Student: The target is a DUF424 family protein from Sulfolobaceae.

Its sequence is: MSSMWRSNTSETTMKVLLNIIRAQGMTLINICQEELLGKVFREGEIILDISEKFYGGESVELDYALSLIDEATVMSIVGNYAVEEAIRRGLVHKDSVINVAGIKFAQVYNV

The starting nanobody, numbered sequentially along its chain like the target, is: EVQLLESGGGEVQPGGSLRLSCAASGFAISDSTMHWYRQAPGKQREWVSTIQKSGGTVYASSVKGRFTISRDNAKNTLYLQMSSLRAEDTAVYYCAKFVRDKDDGELYLYWGQGTLVTVKP

Co-folded model of the target and the binder:
């Protein structure tokens, strides 16, 4: 039982929801894996609420969404694959990732 | 004031190649994340490729391996080298960047007039 399939498909085309909130010279870019929209994850007192208000948006390729990092005041990324890809690209430090009930969440701040 | 002028479009046979250029003025291209978009007749605008300030490049899945984004900072020019062209690549191609409007302070995506690429069926 070899893993031939997995070793040659390390890259996949992934769609994510991209929400951009612009106000007063600030740009908030919110990215979530599509299947997570509308879900709420709880772990103790920590709640990760993937509301349509903040995460509803255009379905785009993950690579496009991440390419907007230079324009973001804050970029929020929700989803295990999306966060791992952001780490792989050096956009997110591993130590800044929050895990809520098995779902990874990360924020990138540009000052 | 930011200005972007695309050129290099034309008619080409399937499998052919074209290089698109985007002459930029009013800003240094090396200081900006630059994008290519395209819009085919009757379709919404579609992202094609990005080159970040750092020089990092990313591509839409539909063009990866066939298109190459690059820039010449000395000429202040962005490029898109297109190869293995297909009928579905027929579109008006735009270079673009985000620009902060000095009057209202909001961030807008600005693009030029575009250049038409036609790949014959």
């Amino acid at each position: 039982m070899s893993s031939m399939w997995r070793s040659n498909t390390s890259e996949t085309t992934m769609k994510v929801l991209l929400n951009i909130i612009r106000a007063q010279g600030m740009t908030l870019i919110n990215i979530c894996q599509e299947e997570l929209l509308g879900k709420v994850f709880r772990e103790g007192e920590i709640i990760l609420d993937i509301s349509e208000k903040f995460y509803g948006g255009e379905s785009v390729e993950l690579d496009y969404a991440l390419s907007l990092i230079d324009e973001a005041t804050v970029m929020s990324i929700v989803g295990n694959y999306a966060v791992e890809e952001a780490i792989r690209r050096g956009l997110v430090h591993k130590d800044s990732v929050i895990n809520v009930a098995g779902i990874k969440f990360a924020q990138v701040y540009n000052v | 004031e930011v200005q972007l002028l695309e050129s290099g479009g034309g008619e080409v046979q399937p499998g052919g190649s074209l290089r698109l250029s985007c002459a930029a003025s009013g800003f240094a291209i090396s200081d900006s994340t630059m994008h290519w978009y395209r819009q085919a007749p009757g379709k919404q605008r579609e992202w094609v490729s990005t080159i970040q300030k750092s020089g990092g490049t990313v591509y839409a899945s539909s063009v990866k391996g066939r298109f190459t984004i690059s820039r010449d900072n000395a000429k202040n020019t962005l490029y898109l080298q297109m190869s293995s062209l297909r009928a579905e690549d027929t579109a008006v191609y735009y270079c673009a960047k985000f620009v902060r409007d000095k009057d209202d302070g909001e961030l807008y995506l600005y693009w030029g007039q575009g250049t038409l690429v036609t790949v014959k069926p």

Everything said here about binding is inferred from predicted structures, with nothing measured.

The first trial is Phe98Tyr/Arg100Tyr, in the binder's CDR3 loop. What happens?

Tutor: Phe98 rests against target Leu68 and Glu71, while Arg100 only grazes target Gly25, Met26 and Thr27. Affinity is expected to stay about the same, so the start remains the baseline. Tyr98 keeps the packing and adds a hydrogen bond to target Tyr64, and Tyr100 packs and hydrogen-bonds with target Arg22. However, binder Leu107 loses its backbone hydrogen bond to that arginine, which may offset the gains.

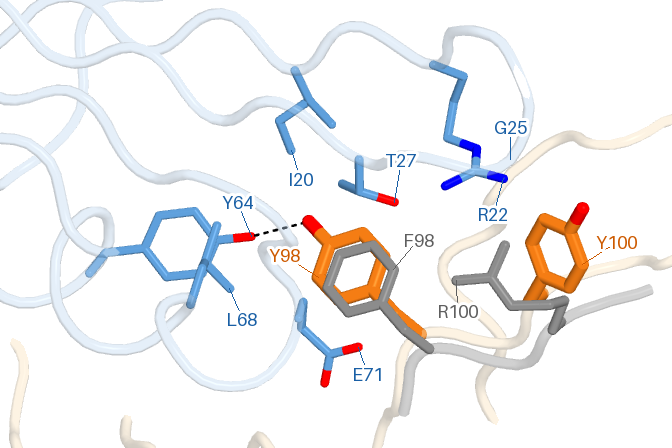
Phe98Tyr/Arg100Tyr near target Arg22, Tyr64, Leu68 and Glu71, with old side chains gray, new ones orange and target residues blue. In every panel, a dashed line is a polar contact in that particular model; some don't hold up in repeat predictions, and the text doesn't count them.

Student: What about Glu106Val, in the same loop?

Tutor: Glu106 makes only faint contact with target Arg22. The mutation is expected to reduce affinity. No reliable pose emerges, but valine may forfeit a useful attraction between opposite charges, which can act without close contact.

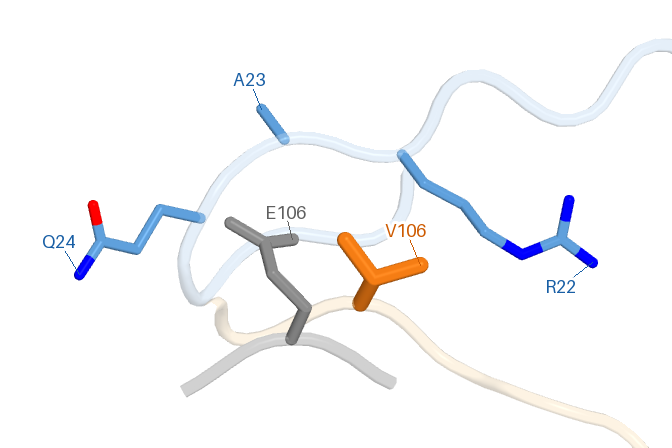
Glu106Val beside target Arg22, Ala23 and Gln24.

Student: And Val58Thr/Phe98His?

Tutor: Val58, in CDR2, brushes target Asp63, Ser67 and Arg89, and Phe98 lies on target Leu68 and Glu71. Reduced affinity is expected, and the binder's placement is uncertain. Both mutations make a hydrophobic side chain more polar, which could weaken packing, though neither can be blamed alone.

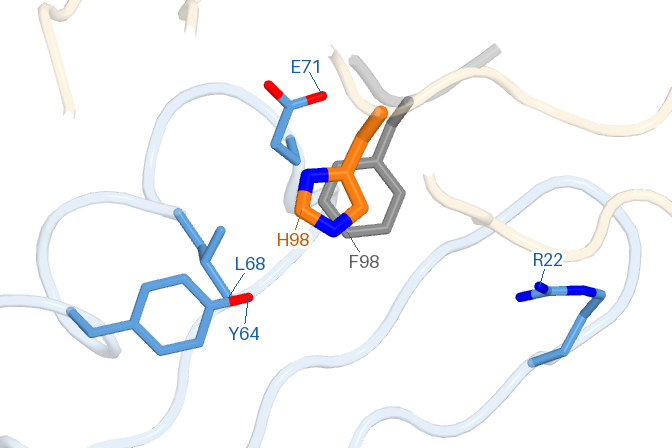
Phe98His among target Arg22, Tyr64, Leu68 and Glu71.

Student: How does Gln52Met fare?

Tutor: Gln52, in CDR2, sits loosely by Leu66, Ser67, Ile69 and Asp70 on a target helix. Methionine is expected to reduce affinity sharply. There is no dependable pose to inspect, but since the two residues are similar in size, the missing polar amide is a plausible cause.

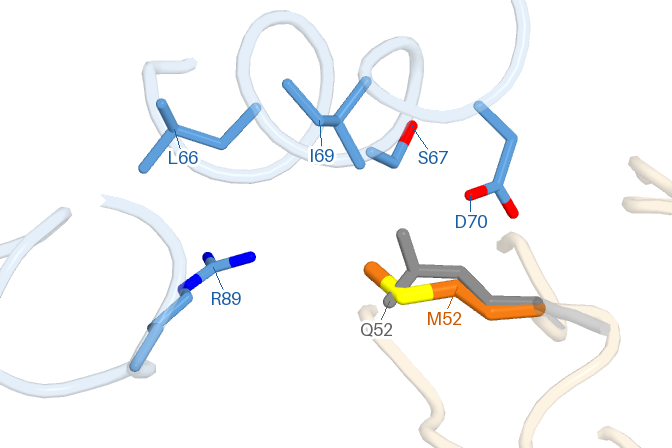
Gln52Met, overlaid on the baseline pose, near target Leu66, Ser67, Ile69 and Asp70.

Student: What comes of His35Pro/Gly105Tyr?

Tutor: His35, in CDR1, lightly touches target Ser67 and Leu68, and Gly105, in CDR3, has no steady partner. Together the mutations are expected to reduce affinity, and the complex is poorly defined. Proline could disturb the backbone, or tyrosine could crowd the loop.

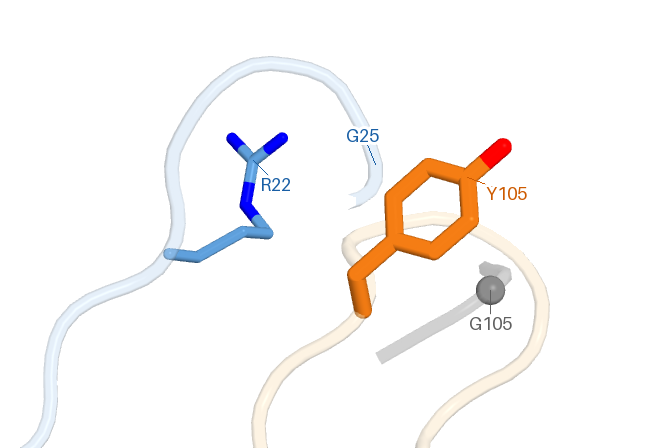
Gly105Tyr near target Arg22 and Gly25.

Student: And Phe98Ile/Gly105Asn?

Tutor: This replaces the ring lying on target Leu68 and Glu71, along with the same unengaged glycine. A large reduction in affinity is expected, with no trustworthy pose. Branched isoleucine may fit poorly where a flat ring sits, although the asparagine could also contribute.

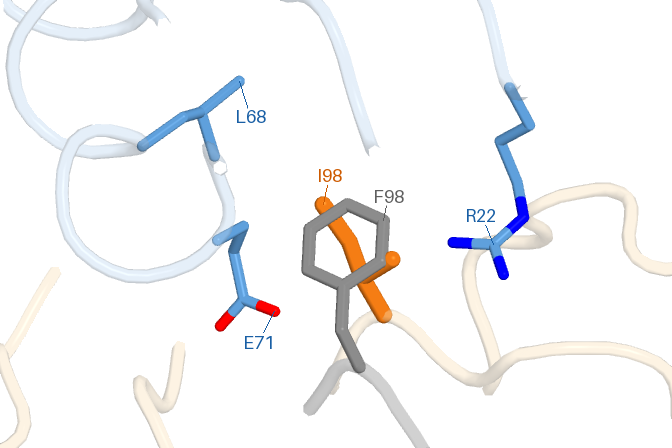
Phe98Ile beside target Arg22, Leu68 and Glu71.

Student: What does Gln52Tyr/Arg100Lys do?

Tutor: Gln52 skims the target helix around Ser67, and Arg100 skims target Gly25 to Thr27. The pair is expected to reduce affinity greatly. The binder cannot be placed with confidence. Given the methionine result, losing Gln52 is a reasonable suspect, but this trial does not isolate it.

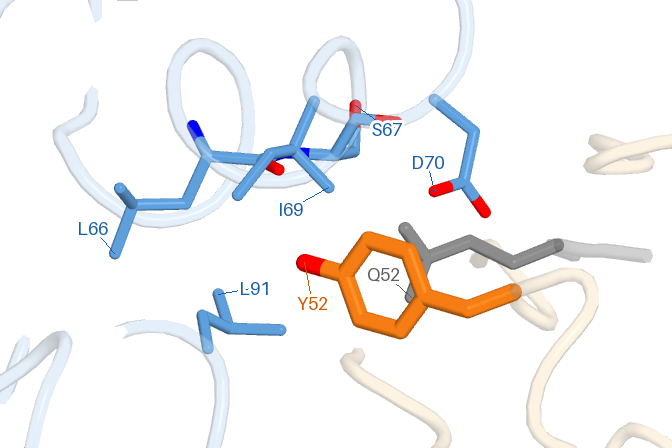
Gln52Tyr near target Leu66, Ser67, Ile69, Asp70 and Leu91.

Student: Next is Gly105Gln/Leu107Tyr.

Tutor: Gly105 has no stable contact, while Leu107, also in CDR3, leans on target Arg22 and makes a backbone hydrogen bond to it. This combination is expected to enhance affinity and becomes the baseline. Tyr107 packs against target Ile20 and Thr27 and hydrogen-bonds to target Glu71, whereas Gln105 just grazes Arg22. Binder Thr33 also gains hydrogen bonding and packing with Glu71. These additions may outweigh the loss of binder Thr50's hydrogen bond to target Ser67 and of binder Phe98's packing on Glu71.

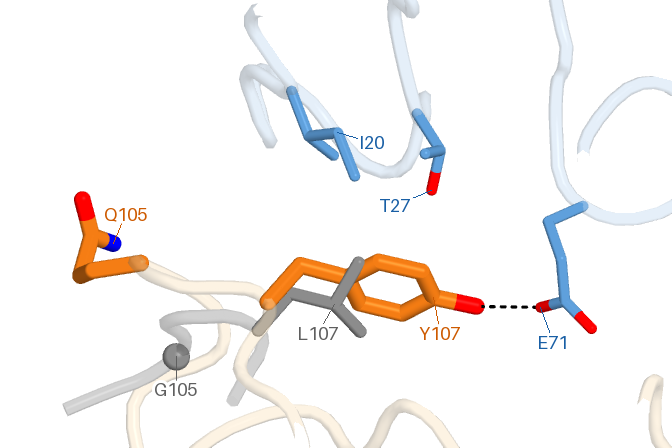
Gly105Gln/Leu107Tyr near target Ile20, Thr27 and Glu71, with the old binder overlaid on the new pose.

Student: What about Val58Tyr on that baseline?

Tutor: Here Val58 packs against target Asp63 and Ser67. Enhanced affinity is expected, and Tyr58 is carried forward. It keeps those contacts and reaches target Leu66 and Arg89, so the larger ring probably covers surface that valine cannot. Binder Gln52 also settles against target Asp70. There are apparent costs: binder Asp104 loses a salt bridge with target Arg22, and binder Lys64 comes near the similarly charged Arg89.

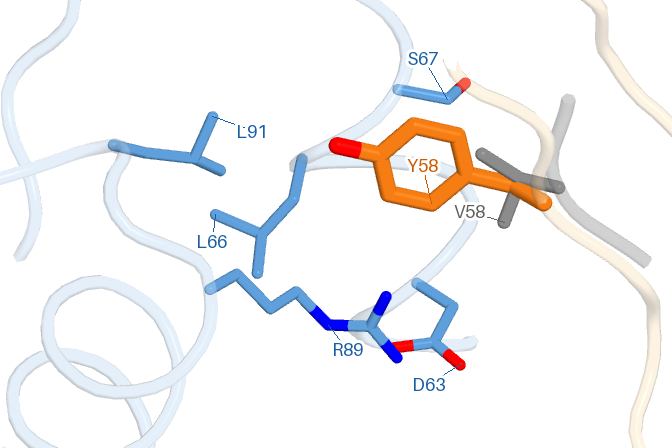
Val58Tyr among target Asp63, Leu66, Ser67 and Arg89.

Student: How does Gln52Met behave in this setting?

Tutor: Gln52 now hydrogen-bonds to the backbone of target Ser67 as well as resting on Asp70. Again the mutation is expected to reduce affinity steeply, leaving no reliable pose. Methionine's side chain cannot donate that hydrogen bond, which supports the idea that the amide matters.

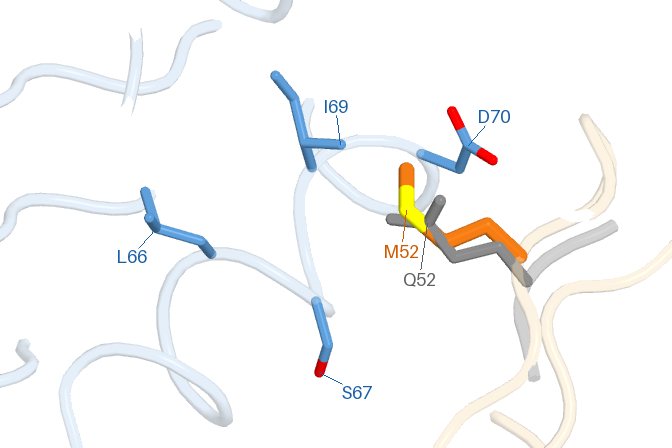
Gln52Met beside target Leu66, Ser67, Ile69 and Asp70.

Student: And Gln105Asp?

Tutor: Gln105 hovers at the edge of target Arg22 to Gly25. Little change in affinity is expected, so the baseline stands. Asp105 forms a salt bridge and a backbone hydrogen bond with Arg22, and bonds to the backbone of Gly25, while binder Gln52 loses its packing on target Asp70. The new polar contacts may only just repay the cost of shedding water.

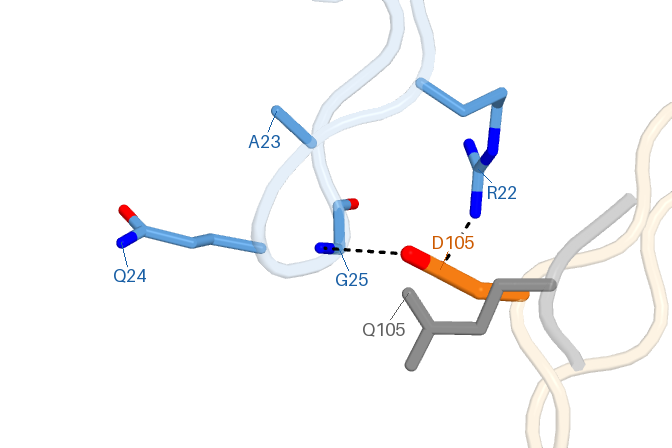
Gln105Asp near target Arg22, Ala23, Gln24 and Gly25.

Student: What if the trial is Gln105Asp/Tyr107Leu?

Tutor: Gln105 has only those glancing contacts, and in this baseline Tyr107 packs against target Ile20 and Arg22 and hydrogen-bonds to Glu71. The pair is expected to enhance affinity, making it the new baseline. Asp105 makes its salt bridge and backbone hydrogen bond with Arg22, and the restored Leu107 lies against the same arginine. Binder Thr33 gains a hydrogen bond to target Asp70, though Gln52 stops packing there. Since aspartate alone changes little, leucine seems the better neighbor for it, perhaps letting the loop fit around Arg22.

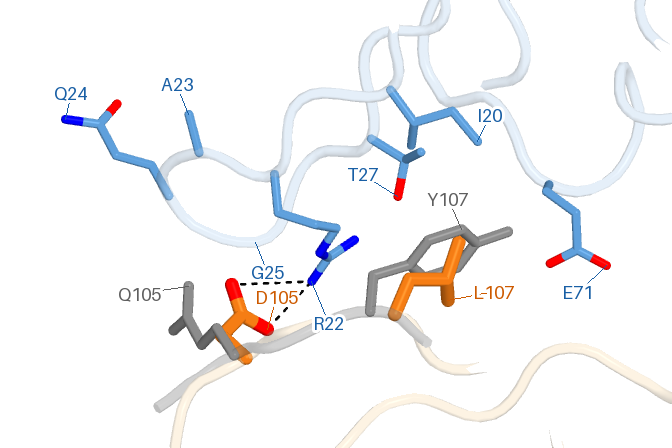
Gln105Asp/Tyr107Leu near target Ile20, Arg22, Gly25 and Glu71.

Student: What happens with Tyr58Lys?

Tutor: Tyr58 spans target Asp63, Leu66, Ser67 and Arg89. Lysine is expected to reduce affinity severely. The pose is uncertain, but the likely penalties are losing the broad ring and adding positive charge near Arg89.

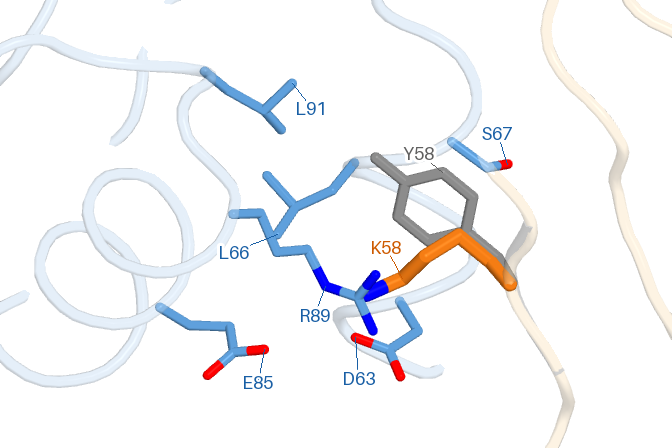
Tyr58Lys, overlaid on the baseline pose, near target Asp63, Leu66, Ser67 and Arg89.

Student: And Gln52Met/Asp105Gly?

Tutor: Gln52 bonds to the backbone of target Ser67, and Asp105 pairs with target Arg22. Affinity is expected to be much reduced. Met52 merely brushes target Ser67, Ile69, Asp70 and Leu91, and Gly105 scarcely reaches target Gly25. Binder Lys53 also loses its backbone hydrogen bond to Asp70, and Tyr58 slips off target Leu66. Binder Glu106 picks up a salt bridge with Arg22, but that apparently cannot make up for the losses in both loops.

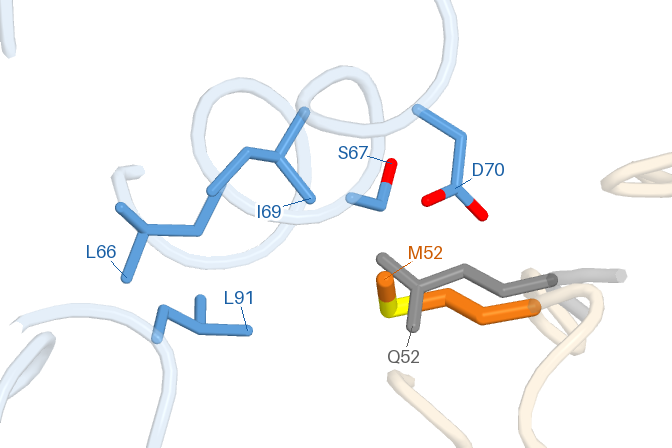
Gln52Met near target Ser67, Ile69, Asp70 and Leu91.

Student: How about Thr33Ile, in CDR1?

Tutor: Thr33 hydrogen-bonds to target Asp70. This mutation is expected to reduce affinity by a wide margin, and no convincing pose results. Isoleucine lacks the hydroxyl and would presumably put extra hydrophobic bulk beside an acidic group.

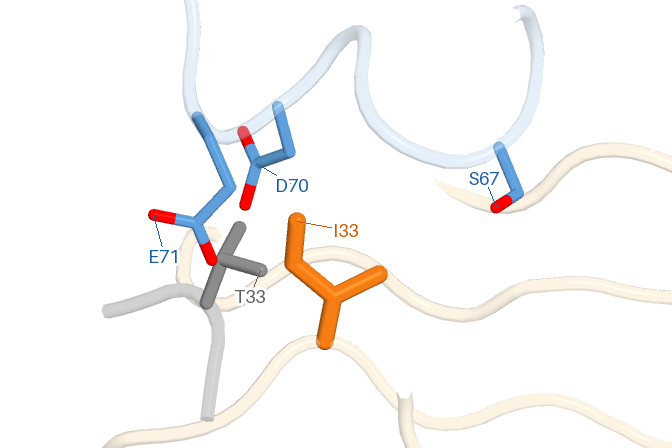
Thr33Ile beside target Ser67, Asp70 and Glu71.

Student: What does Tyr58Val/Phe98Glu give?

Tutor: Tyr58 covers the target patch around Leu66 and Arg89, and Phe98 sits on target Leu68 and Glu71. A heavy reduction in affinity is expected, with the binder's position unresolved. Valine already ranks below tyrosine at 58, and glutamate at 98 may add repulsion from Glu71, but their shares cannot be separated.

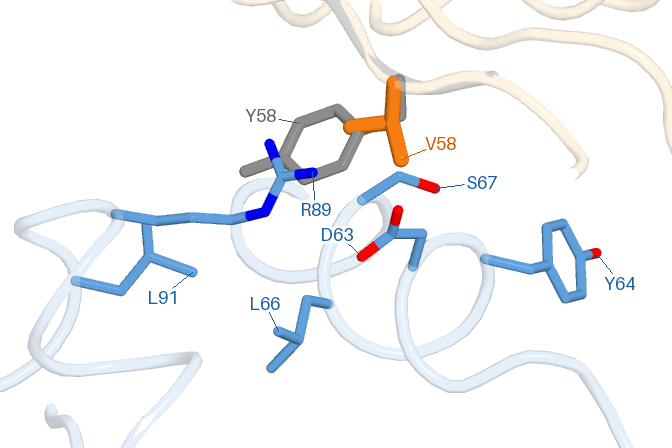
Tyr58Val, overlaid on the baseline pose, near target Asp63, Leu66, Ser67 and Arg89.

Student: And Lys53Thr/Tyr59Val, in CDR2?

Tutor: Lys53 packs against target Asp70 and makes a backbone hydrogen bond to it, while Tyr59 hardly meets target Glu61 and Asp63. The pair is expected to reduce affinity, so it is not kept. Thr53 retains the backbone bond and trades the packing for further hydrogen bonding, and Val59 only grazes Asp63. The contacts do not clearly explain the decline, though losing a positive charge near Asp70 may contribute.

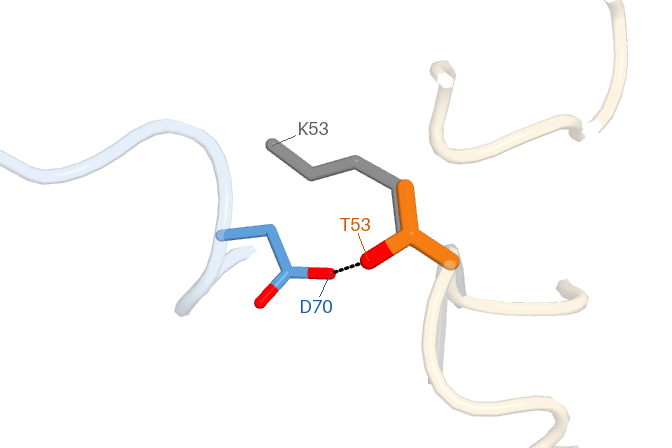
Lys53Thr beside target Asp70.

Student: Which design ranks highest overall?

Tutor: It is the baseline reached with Gln105Asp/Tyr107Leu. Because position 107 returns to leucine, it differs from the start only by Val58Tyr/Gly105Asp, which together are expected to enhance affinity greatly.

Its sequence is: EVQLLESGGGEVQPGGSLRLSCAASGFAISDSTMHWYRQAPGKQREWVSTIQKSGGTYYASSVKGRFTISRDNAKNTLYLQMSSLRAEDTAVYYCAKFVRDKDDDELYLYWGQGTLVTVKP

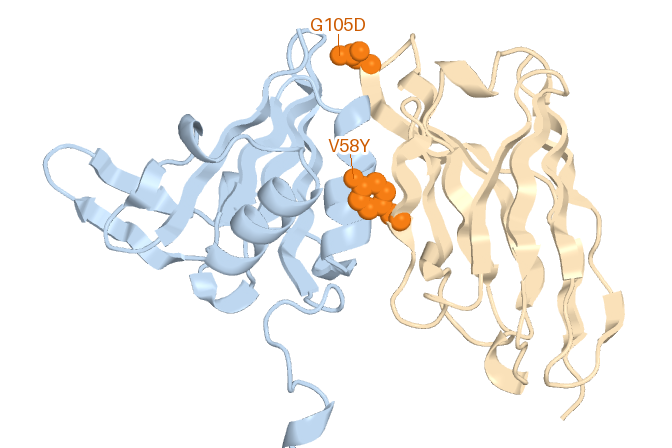
The whole final complex, with the target pale blue, the binder pale orange and the side chains of Val58Tyr/Gly105Asp as orange spheres.

Student: So what does this target want from a binder?

Tutor: Along the target helix from Asp63 to Glu71, the predictions favor hydrogen-bond donors flanked by aromatic rings. The binder's Thr33 offers a small hydroxyl side chain to target Asp70, and its Gln52 offers an amide to the backbone of target Ser67, with binder Thr50 and Lys53 in support. Tyrosine is the best residue tried at binder position 58. Phenylalanine or tyrosine appears to suit 98, though that position only ever changes alongside another.

The binder's framework adds Tyr37 and Trp47 against target Tyr64, Ser61 against target Glu61, and Lys64 against target Asp63, none of which is varied. Around target Arg22, the predictions favor acidic and hydrophobic side chains together in CDR3: Asp105 with Leu107, and Glu106 retained.

They disfavor replacing binder Gln52 with methionine, Thr33 with isoleucine or Glu106 with valine, and giving up the ring at 58, as with lysine. Variants with histidine, isoleucine or glutamate at 98 also rank lower. Extra hydrogen bonds alone do not ensure higher predicted affinity, so each new contact should be weighed against what the rest of the interface loses.